The target is an acyl carrier protein from Streptomyces, possibly one domain of a larger protein. The binding site comprises helical residues near its N-terminus, a second helical stretch further along the chain, and adjoining loops.

Target sequence: MEELRLLPEHERRELVETLVVEEFRSALFMTPQDEFPLDTGFLDMGLTSLRLSEVKLSLEKKLECEISTAALFGHPTAGQLIDHLCA

Starting nanobody (VHH) sequence: QVQLQESGGGLVQAGGSLRLSCAASGRTDSIYTMGWFRQAPGKEREFVAAVLWDVDFTYYADSVKGRFTISRDNAKNTVFLQMNSLKPEDTAVYYCAGLTNVLFIVVPEKYNYWGKGTQVTVSS

Backbone model:
């Protein structure tokens, strides 16, 4: 994640946010018209454990980082996860 | 193998426009970022613009912001660079490049695949 510091902070956050949101939208089968709630828990949105694991692996691959299960469940909304990944 | 093929370069008067294309072929499923770089004689290769393949994110060098637009056509595995309001200082060989992550989008040394380049010459 430190490698994203080559971008200005605003653009770095925008990149991470766009990536995270799109991975979860895809896992939830959301359409482009659906607004994605950054503050709603993943379980409350109906995400299965299998789908959450797939999102985790995809993000780890694209960001070339490790996202532990503890980090993922300790930040149970997309907004919290984005804040964690940008820290 | 991944192959990148640029086209659309040429000679244009200052103030003019050109549109560059980059067709990607081969095993492209690991490419997450497509970028354009340029190199003028005697200078280092510099970042111009990048687009992520599967999400709506673009980033531009300050020197081209507002004049250049990067876009993609996922159905054709093609990336475009629309260059407007061209200046003599835009003269360079322009390279298309593919990156297998989203981390180093402005760092040429980290890009995994490169095209052969296309010359853009802007006369005053």
């Amino acid at each position: 994640m430190e490698e994203l510091r080559l971008l200005p902070e605003h653009e770095r956050r925008e990149l991470v946010e766009t990536l995270v949101v799109e991975e979860f939208r895809s896992a939830l089968f959301m359409t482009p018209q659906d607004e994605f709630p950054l503050d709603t828990g993943f379980l409350d949105m109906g995400l299965t454990s299998l789908r959450l694991s797939e999102v985790k692996l995809s993000l780890e691959k694209k960001l070339e980082c490790e996202i532990s299960t503890a980090a993922l469940f300790g930040h149970p909304t997309a907004g919290q996860l984005i804040d964690h990944l940008c820290a | 193998q991944v192959q990148l093929q640029e086209s659309g370069g040429g000679l244009v008067q200052a103030g003019g426009s050109l549109r560059l294309s980059c067709a990607a072929s081969g095993r492209t499923d690991s490419i997450y970022t497509m970028g354009w770089f340029r190199q003028a004689p005697g200078k280092e290769r510099e970042f111009v613009a990048a687009v992520l393949w599967d999400v709506d994110f673009t980033y531009y060098a300050d020197s081209v912001k507002g004049r250049f637009t990067i876009s993609r056509d996922n159905a054709k595995n093609t990336v475009f660079l629309q260059m407007n309001s061209l200046k003599p200082e835009d003269t360079a060989v322009y390279y298309c490049a593919g990156l297998t992550n989203v981390l180093f989008i402005v760092v040429p040394e980290k890009y995994n695949y490169w095209g052969k380049g296309t010359q853009v010459t802007v006369s005053s």

All structures and effects on binding described here are computed, not measured. Numbering is sequential along each chain, and every substitution is in the binder. Each mutant is made from, and compared with, the best design so far.

## Mutant 1

The substitution p.Leu52Gln alters a CDR2 residue that grazes target Leu15. Predicted affinity is far lower, and the starting design stays. No reliable pose emerges, but a polar amide may be poorly tolerated beside the target leucine or within the binder's own fold.

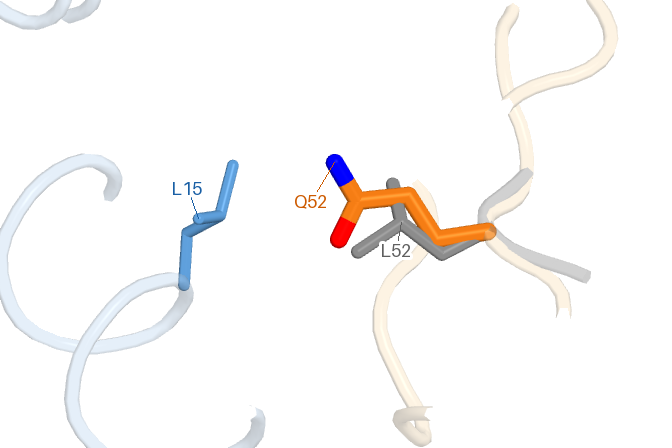
The p.Leu52Gln mutant is overlaid on the earlier pose, with the old side chain gray, the new one orange and target Leu15 blue. In every panel, a dashed line is a polar contact in that particular model; some don't hold up in repeat predictions, and the text doesn't count them.

## Mutant 2

In CDR3, p.Phe104Ser replaces a ring lying against target Glu3. The change is predicted to be beneficial and is kept. Ser104 hydrogen-bonds to Glu3, binder Lys110 gains a salt bridge to the same residue, and binder Leu52 settles against target Leu15. A small hydroxyl group probably suits this acidic spot better than a bulky, nonpolar ring.

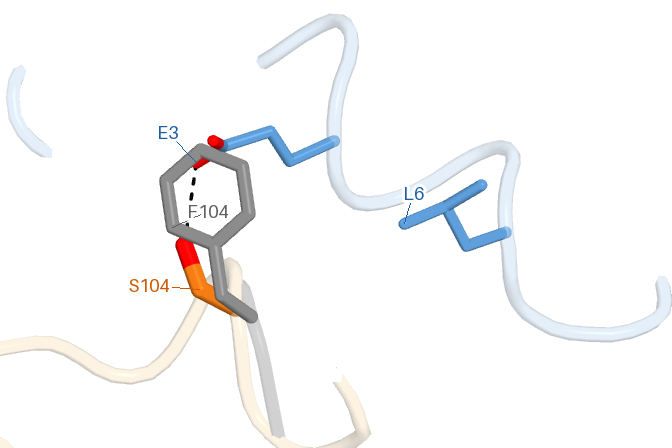
The p.Phe104Ser substitution is shown with target Glu3 and Leu6.

## Mutant 3

This mutant pairs p.Tyr32Ile, at a CDR1 contact with target Lys61 and Lys62, with p.Tyr59Phe, at a CDR2 contact with target Leu7, Pro8 and Glu11. It is expected to be a much weaker binder and is dropped. It cannot be placed confidently on the target, and the loss of either the Tyr32 ring or the Tyr59 hydroxyl could be responsible.

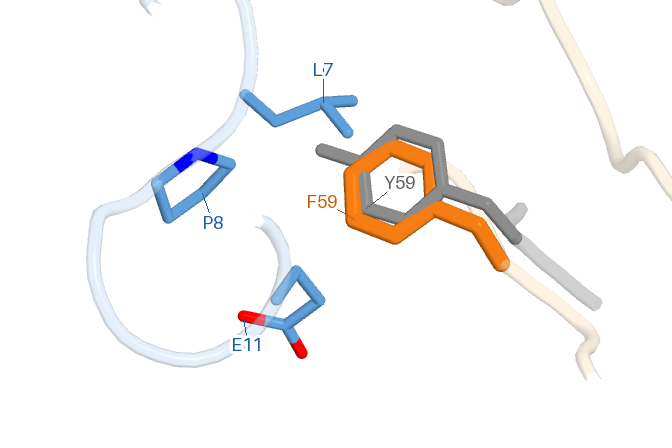
The p.Tyr59Phe substitution appears beside target Leu7, Pro8 and Glu11.

## Mutant 4

Binder Phe57 in CDR2 rests on target Glu14 and Leu15. Replacing it through p.Phe57Gln is expected to reduce affinity sharply, so Phe57 remains. The mutant has no dependable pose, which suggests that this helix face needs nonpolar cover.

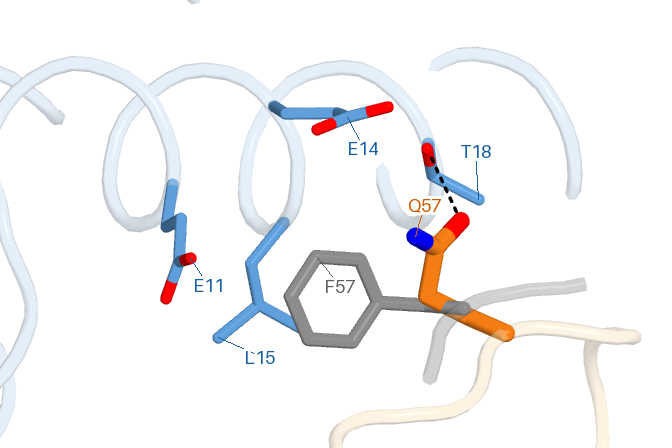
Target Glu11, Glu14, Leu15 and Thr18 are drawn around p.Phe57Gln.

## Mutant 5

Here p.Phe57Trp accompanies p.Val102Leu and p.Leu103Pro in CDR3. Val102 touches target Leu15 and shares a backbone hydrogen bond with target Lys62, while Leu103 meets target Met1, Leu4 and Leu63. The combination is predicted to be very harmful and is discarded. Trp57 adds target Leu7, Leu102 reaches target Leu19, and Pro103 bonds to the backbone of target Leu4. However, the backbone bond to Lys62 disappears, possibly because the loop shifts.

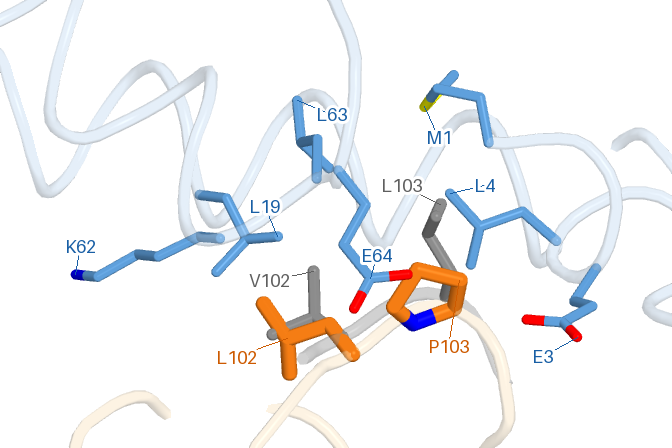
The p.Leu103Pro and p.Val102Leu substitutions appear with target Leu4, Leu19, Lys62 and Glu64.

## Mutant 6

The substitutions p.Phe57Met and p.Leu103Ile revisit two of those contacts, while p.Val107Ala trims a residue that brushes target Leu6. Predicted affinity is lower, and none is kept. Met57 adds target Thr18, Ile103 trades target Met1 for Glu64, and Ala107 has no stable partner. Binder Leu52, Val55 and Tyr59 all lose contacts, so CDR2 may sit less snugly.

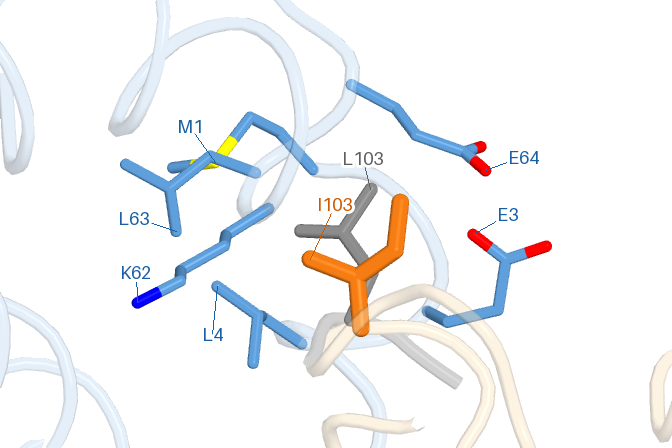
The p.Leu103Ile substitution is shown with target Met1, Leu4, Leu63 and Glu64.

## Mutant 7

In CDR3, p.Ile105Met and p.Val106Leu change residues touching target Leu7 and Leu6, respectively. The pair is expected to enhance affinity and is carried forward. Met105 retains Leu7, and Leu106 spans target Arg5, Leu6 and Leu7. Binder Leu103 moves from target Met1 to Leu15. Broader hydrophobic contact plausibly outweighs the loss of the hydrogen bond between binder Ser104 and target Glu3.

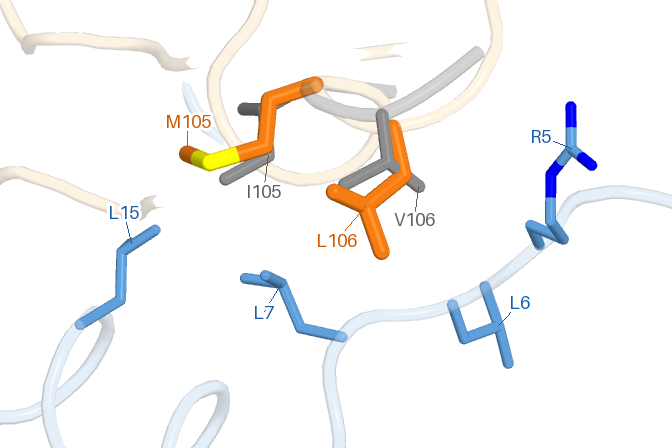
Target Arg5, Leu6, Leu7 and Leu15 are drawn with p.Val106Leu and p.Ile105Met.

## Mutant 8

This mutant combines p.Asn101Asp, p.Leu103Phe and p.Glu109Gln. Asn101 hydrogen-bonds to target Glu64, Leu103 contacts target Leu15 and Leu63, and Glu109 has no lasting contact. The set is predicted to be strongly deleterious and is rejected. Phe103 spreads toward the target's N-terminus and Gln109 stays unengaged, while Asp101 loses the hydrogen bond and binder Tyr32 leaves target Lys61 and Lys62. Repulsion between Asp101 and Glu64 may contribute.

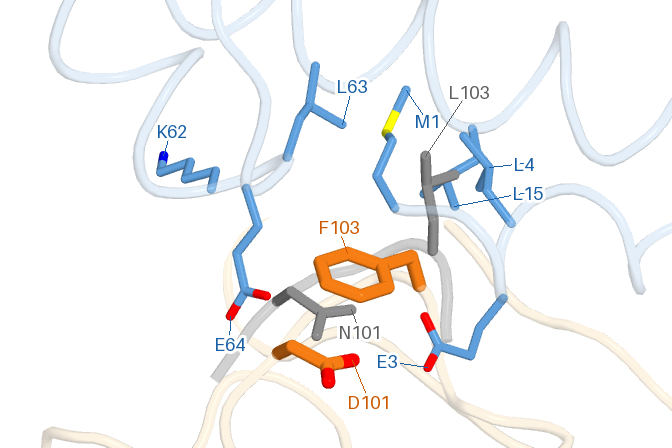
The p.Leu103Phe and p.Asn101Asp substitutions appear near target Leu4, Leu63 and Glu64.

## Mutant 9

Next, p.Leu103Phe recurs with p.Asp56Glu, at a marginal contact with target Thr18, and p.Phe57Leu, over target Glu14 and Leu15. A much weaker binder is expected, leaving the best design so far unchanged. Phe103 spreads as before, Glu56 makes no stable contact, and Leu57 adds Thr18. Binder Tyr59 loses target Pro8 and Glu11, perhaps reflecting a displaced CDR2.

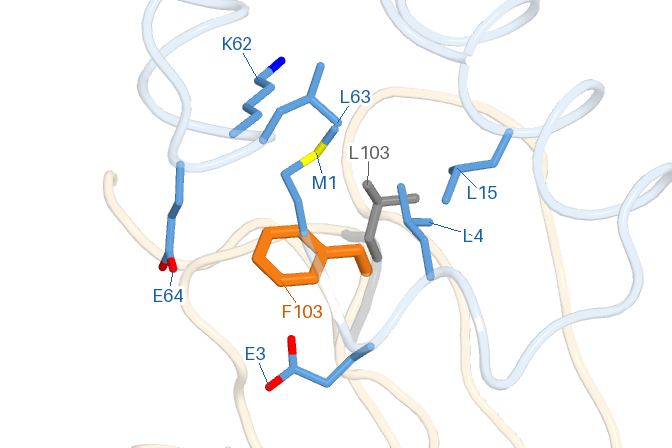
The p.Leu103Phe substitution is shown with target Met1, Glu3, Leu4, Leu63 and Glu64.

## Mutant 10

The substitutions are p.Thr100Arg, p.Asn101Tyr and p.Leu103Ala. Thr100 skims target Lys61, Asn101 bonds to target Glu64, and Leu103 lies against target Leu15 and Leu63. Predicted affinity is higher, and this becomes the best design so far.

Arg100 remains peripheral, and Tyr101 leans on Glu64 without the hydrogen bond. Ala103 contacts target Leu4 and Leu63 and forms a backbone hydrogen bond with target Lys62. Binder Ser104 now bonds to Glu64 through both backbone and side chain. Target Leu19 passes from binder Val55 to Val102, and binder Met105 loses target Leu7. The smaller alanine may let the backbone approach more closely, although its effect is not isolated.

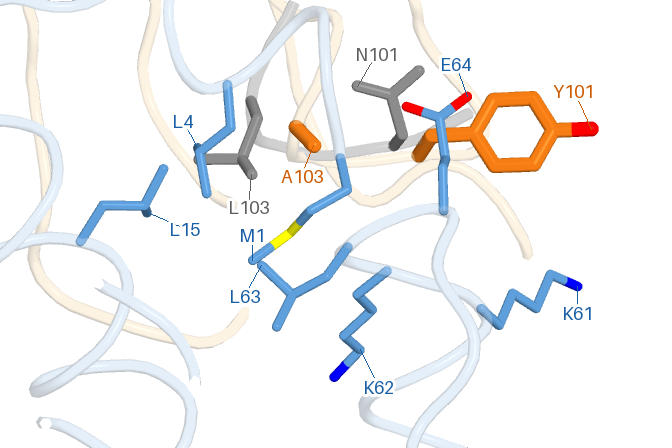
Target Leu4, Lys62, Leu63 and Glu64 are drawn around p.Leu103Ala and p.Asn101Tyr.

## Mutant 11

Here p.Ala103Leu and p.Ser104Thr alter the residues bonded to target Lys62 and Glu64, and p.Leu106Gly removes the side chain covering target Leu6 and Leu7. Together they are expected to reduce affinity greatly and are not retained. Leu103 touches target Arg12 and Leu63 but lacks the backbone bond, Thr104 disengages, and Gly106 only grazes target Arg5. Both crowding and lost hydrophobic cover may matter.

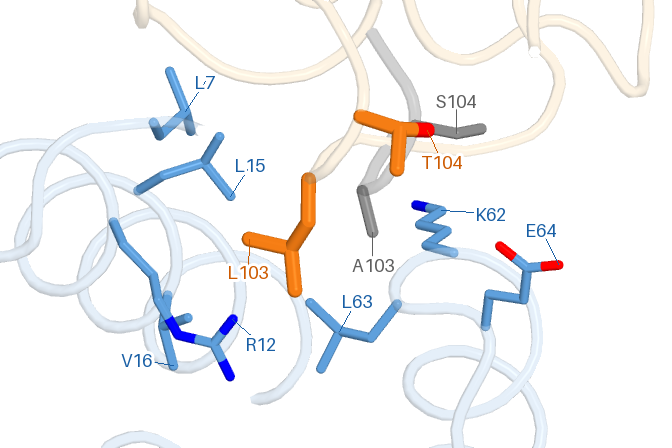
The p.Ala103Leu and p.Ser104Thr substitutions appear with target Arg12, Lys62, Leu63 and Glu64.

## Mutant 12

On its own, p.Ala103Pro replaces the alanine nestled against target Leu4 and Leu63. It is predicted to be highly deleterious, so alanine stays. Proline keeps both contacts and adds target Met1, but the backbone bond to target Lys62 vanishes, as do the links from binder Ser104 and Lys110 to target Glu64. Proline's rigid ring and missing amide hydrogen are the likely causes.

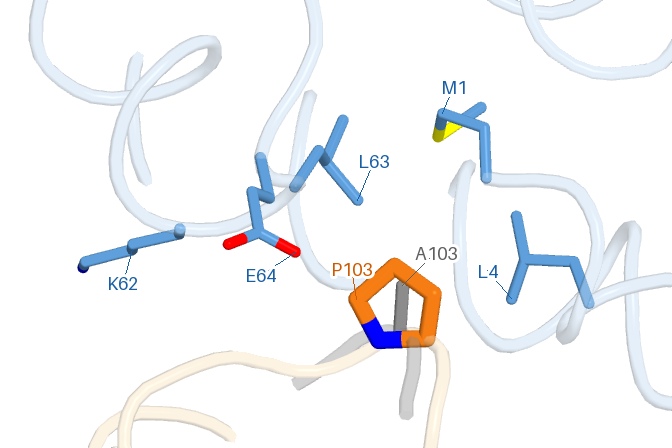
The p.Ala103Pro substitution is shown with target Met1, Leu4, Lys62, Leu63 and Glu64.

## Mutant 13

The same alanine changes through p.Ala103Ile, alongside p.Val55Ser at a CDR2 contact with target Thr18 and Glu22. Predicted affinity is much lower, and both are dropped. Ser55 hardly reaches those partners, while Ile103 adds target Met1 and Glu64 but loses the backbone bond to target Lys62. Extra side-chain contact seems a poor substitute for backbone pairing.

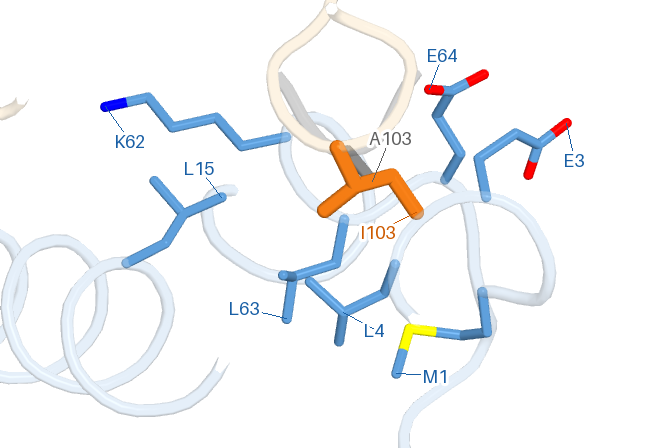
Target Met1, Leu4, Lys62, Leu63 and Glu64 are drawn around p.Ala103Ile.

## Mutant 14

The substitutions p.Arg100Asp and p.Val102Asp affect a light contact with target Lys61 and close packing against target Leu15, Leu19 and Lys62, respectively. This mutant is expected to be a far weaker binder and is set aside. No trustworthy pose is obtained, though burying a carboxylate among leucines would probably be costly.

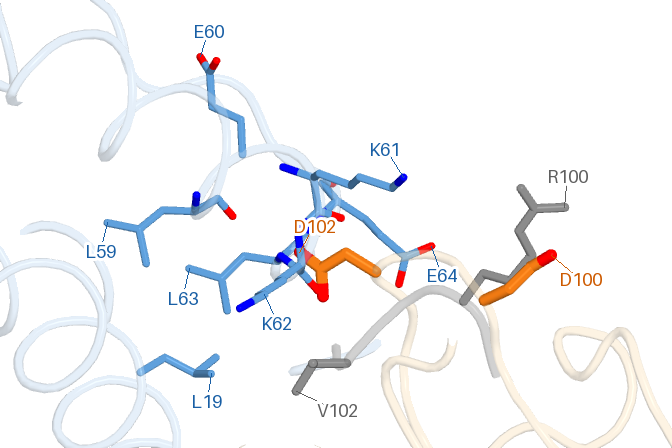
The p.Val102Asp and p.Arg100Asp substitutions are overlaid on the earlier pose near target Leu19, Lys61 and Lys62.

## Mutant 15

This mutant carries p.Asp54Glu, p.Tyr59Gln and p.Leu106Tyr. Asp54 lightly touches target Glu22 and Lys62, Tyr59 covers target Leu7, Pro8 and Glu11, and Leu106 covers target Leu6 and Leu7. The set is predicted to be very harmful and is not kept. Glu54 forms a salt bridge with Lys62 but approaches the like-charged target Glu23. Gln59 retains only Glu11, and Tyr106 merely brushes Leu6 and Pro8. Repulsion and lost packing may outweigh the new bridge.

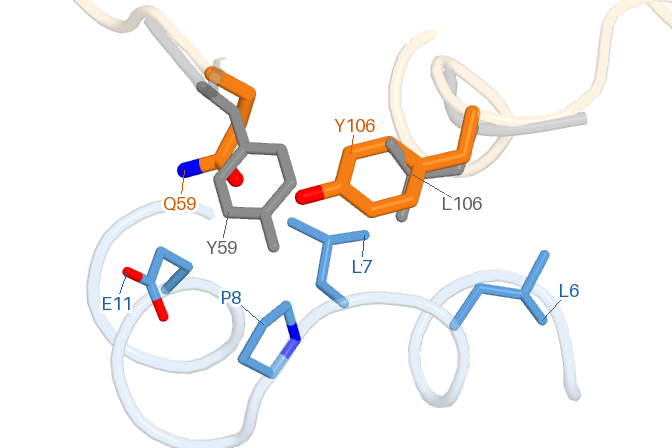
The p.Tyr59Gln and p.Leu106Tyr substitutions appear with target Leu6, Leu7, Pro8 and Glu11.

## Mutant 16

In CDR2, p.Asp54Gln, p.Val55Gln and p.Phe57His change residues that together face target Glu14, Leu15, Thr18, Glu22 and Lys62. They are expected to reduce affinity markedly and are discarded. Gln54 hydrogen-bonds to Lys62 and Gln55 keeps the valine's partners, but His57 trades Glu14 and Leu15 for Thr18. Binder Tyr59 also leaves target Pro8 and Glu11. The more polar loop probably fits this helix less well.

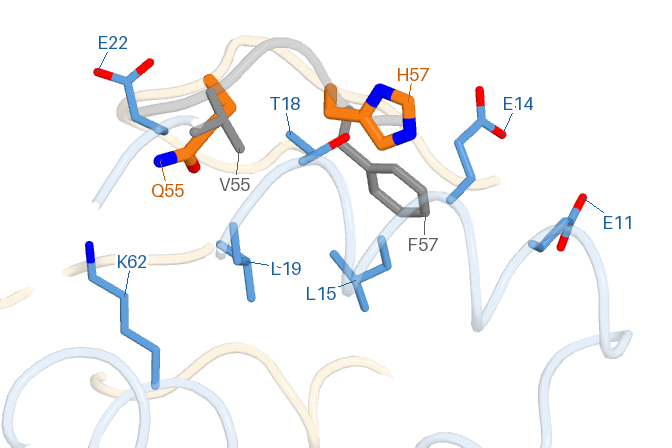
Target Glu14, Leu15, Thr18 and Glu22 are drawn with p.Val55Gln and p.Phe57His.

## Final design and site preferences

The overall best design is mutant 10, which carries p.Thr100Arg, p.Asn101Tyr, p.Leu103Ala, p.Phe104Ser, p.Ile105Met and p.Val106Leu. Its predicted affinity is far higher than that of the starting design, and its interface is modelled with confidence.

Final sequence: QVQLQESGGGLVQAGGSLRLSCAASGRTDSIYTMGWFRQAPGKEREFVAAVLWDVDFTYYADSVKGRFTISRDNAKNTVFLQMNSLKPEDTAVYYCAGLRYVASMLVPEKYNYWGKGTQVTVSS

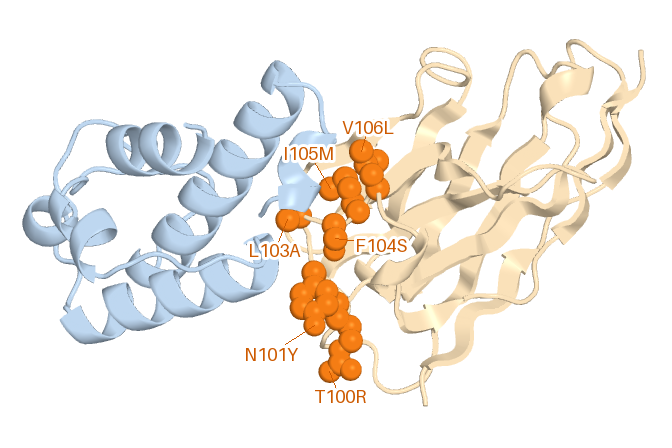
The final complex shows the target in pale blue, the binder in pale orange and the substituted side chains as orange spheres.

The predictions favor a CDR3 whose backbone pairs with target Lys62, with a compact, nonpolar Val102 against target Leu15 and Leu19 and a small Ala103 beside it. They favor a polar Ser104 and a positive Lys110 facing target Glu3 and Glu64, with Tyr101 resting on the latter. Aliphatic side chains cover the nearby leucines, Met105 on target Leu15 and Leu106 on target Leu6 and Leu7.

Elsewhere, the predictions favor keeping binder Tyr32 against target Lys61 and Lys62, and the hydrophobic or aromatic Leu52, Val55, Phe57 and Tyr59 in CDR2. They disfavor glutamine at binder position 52 or 57 and proline at 103, each tested alone. On the less direct evidence of combined substitutions, they also disfavor bulky residues at 103, acidic residues at 100 to 102, and glycine or tyrosine at 106.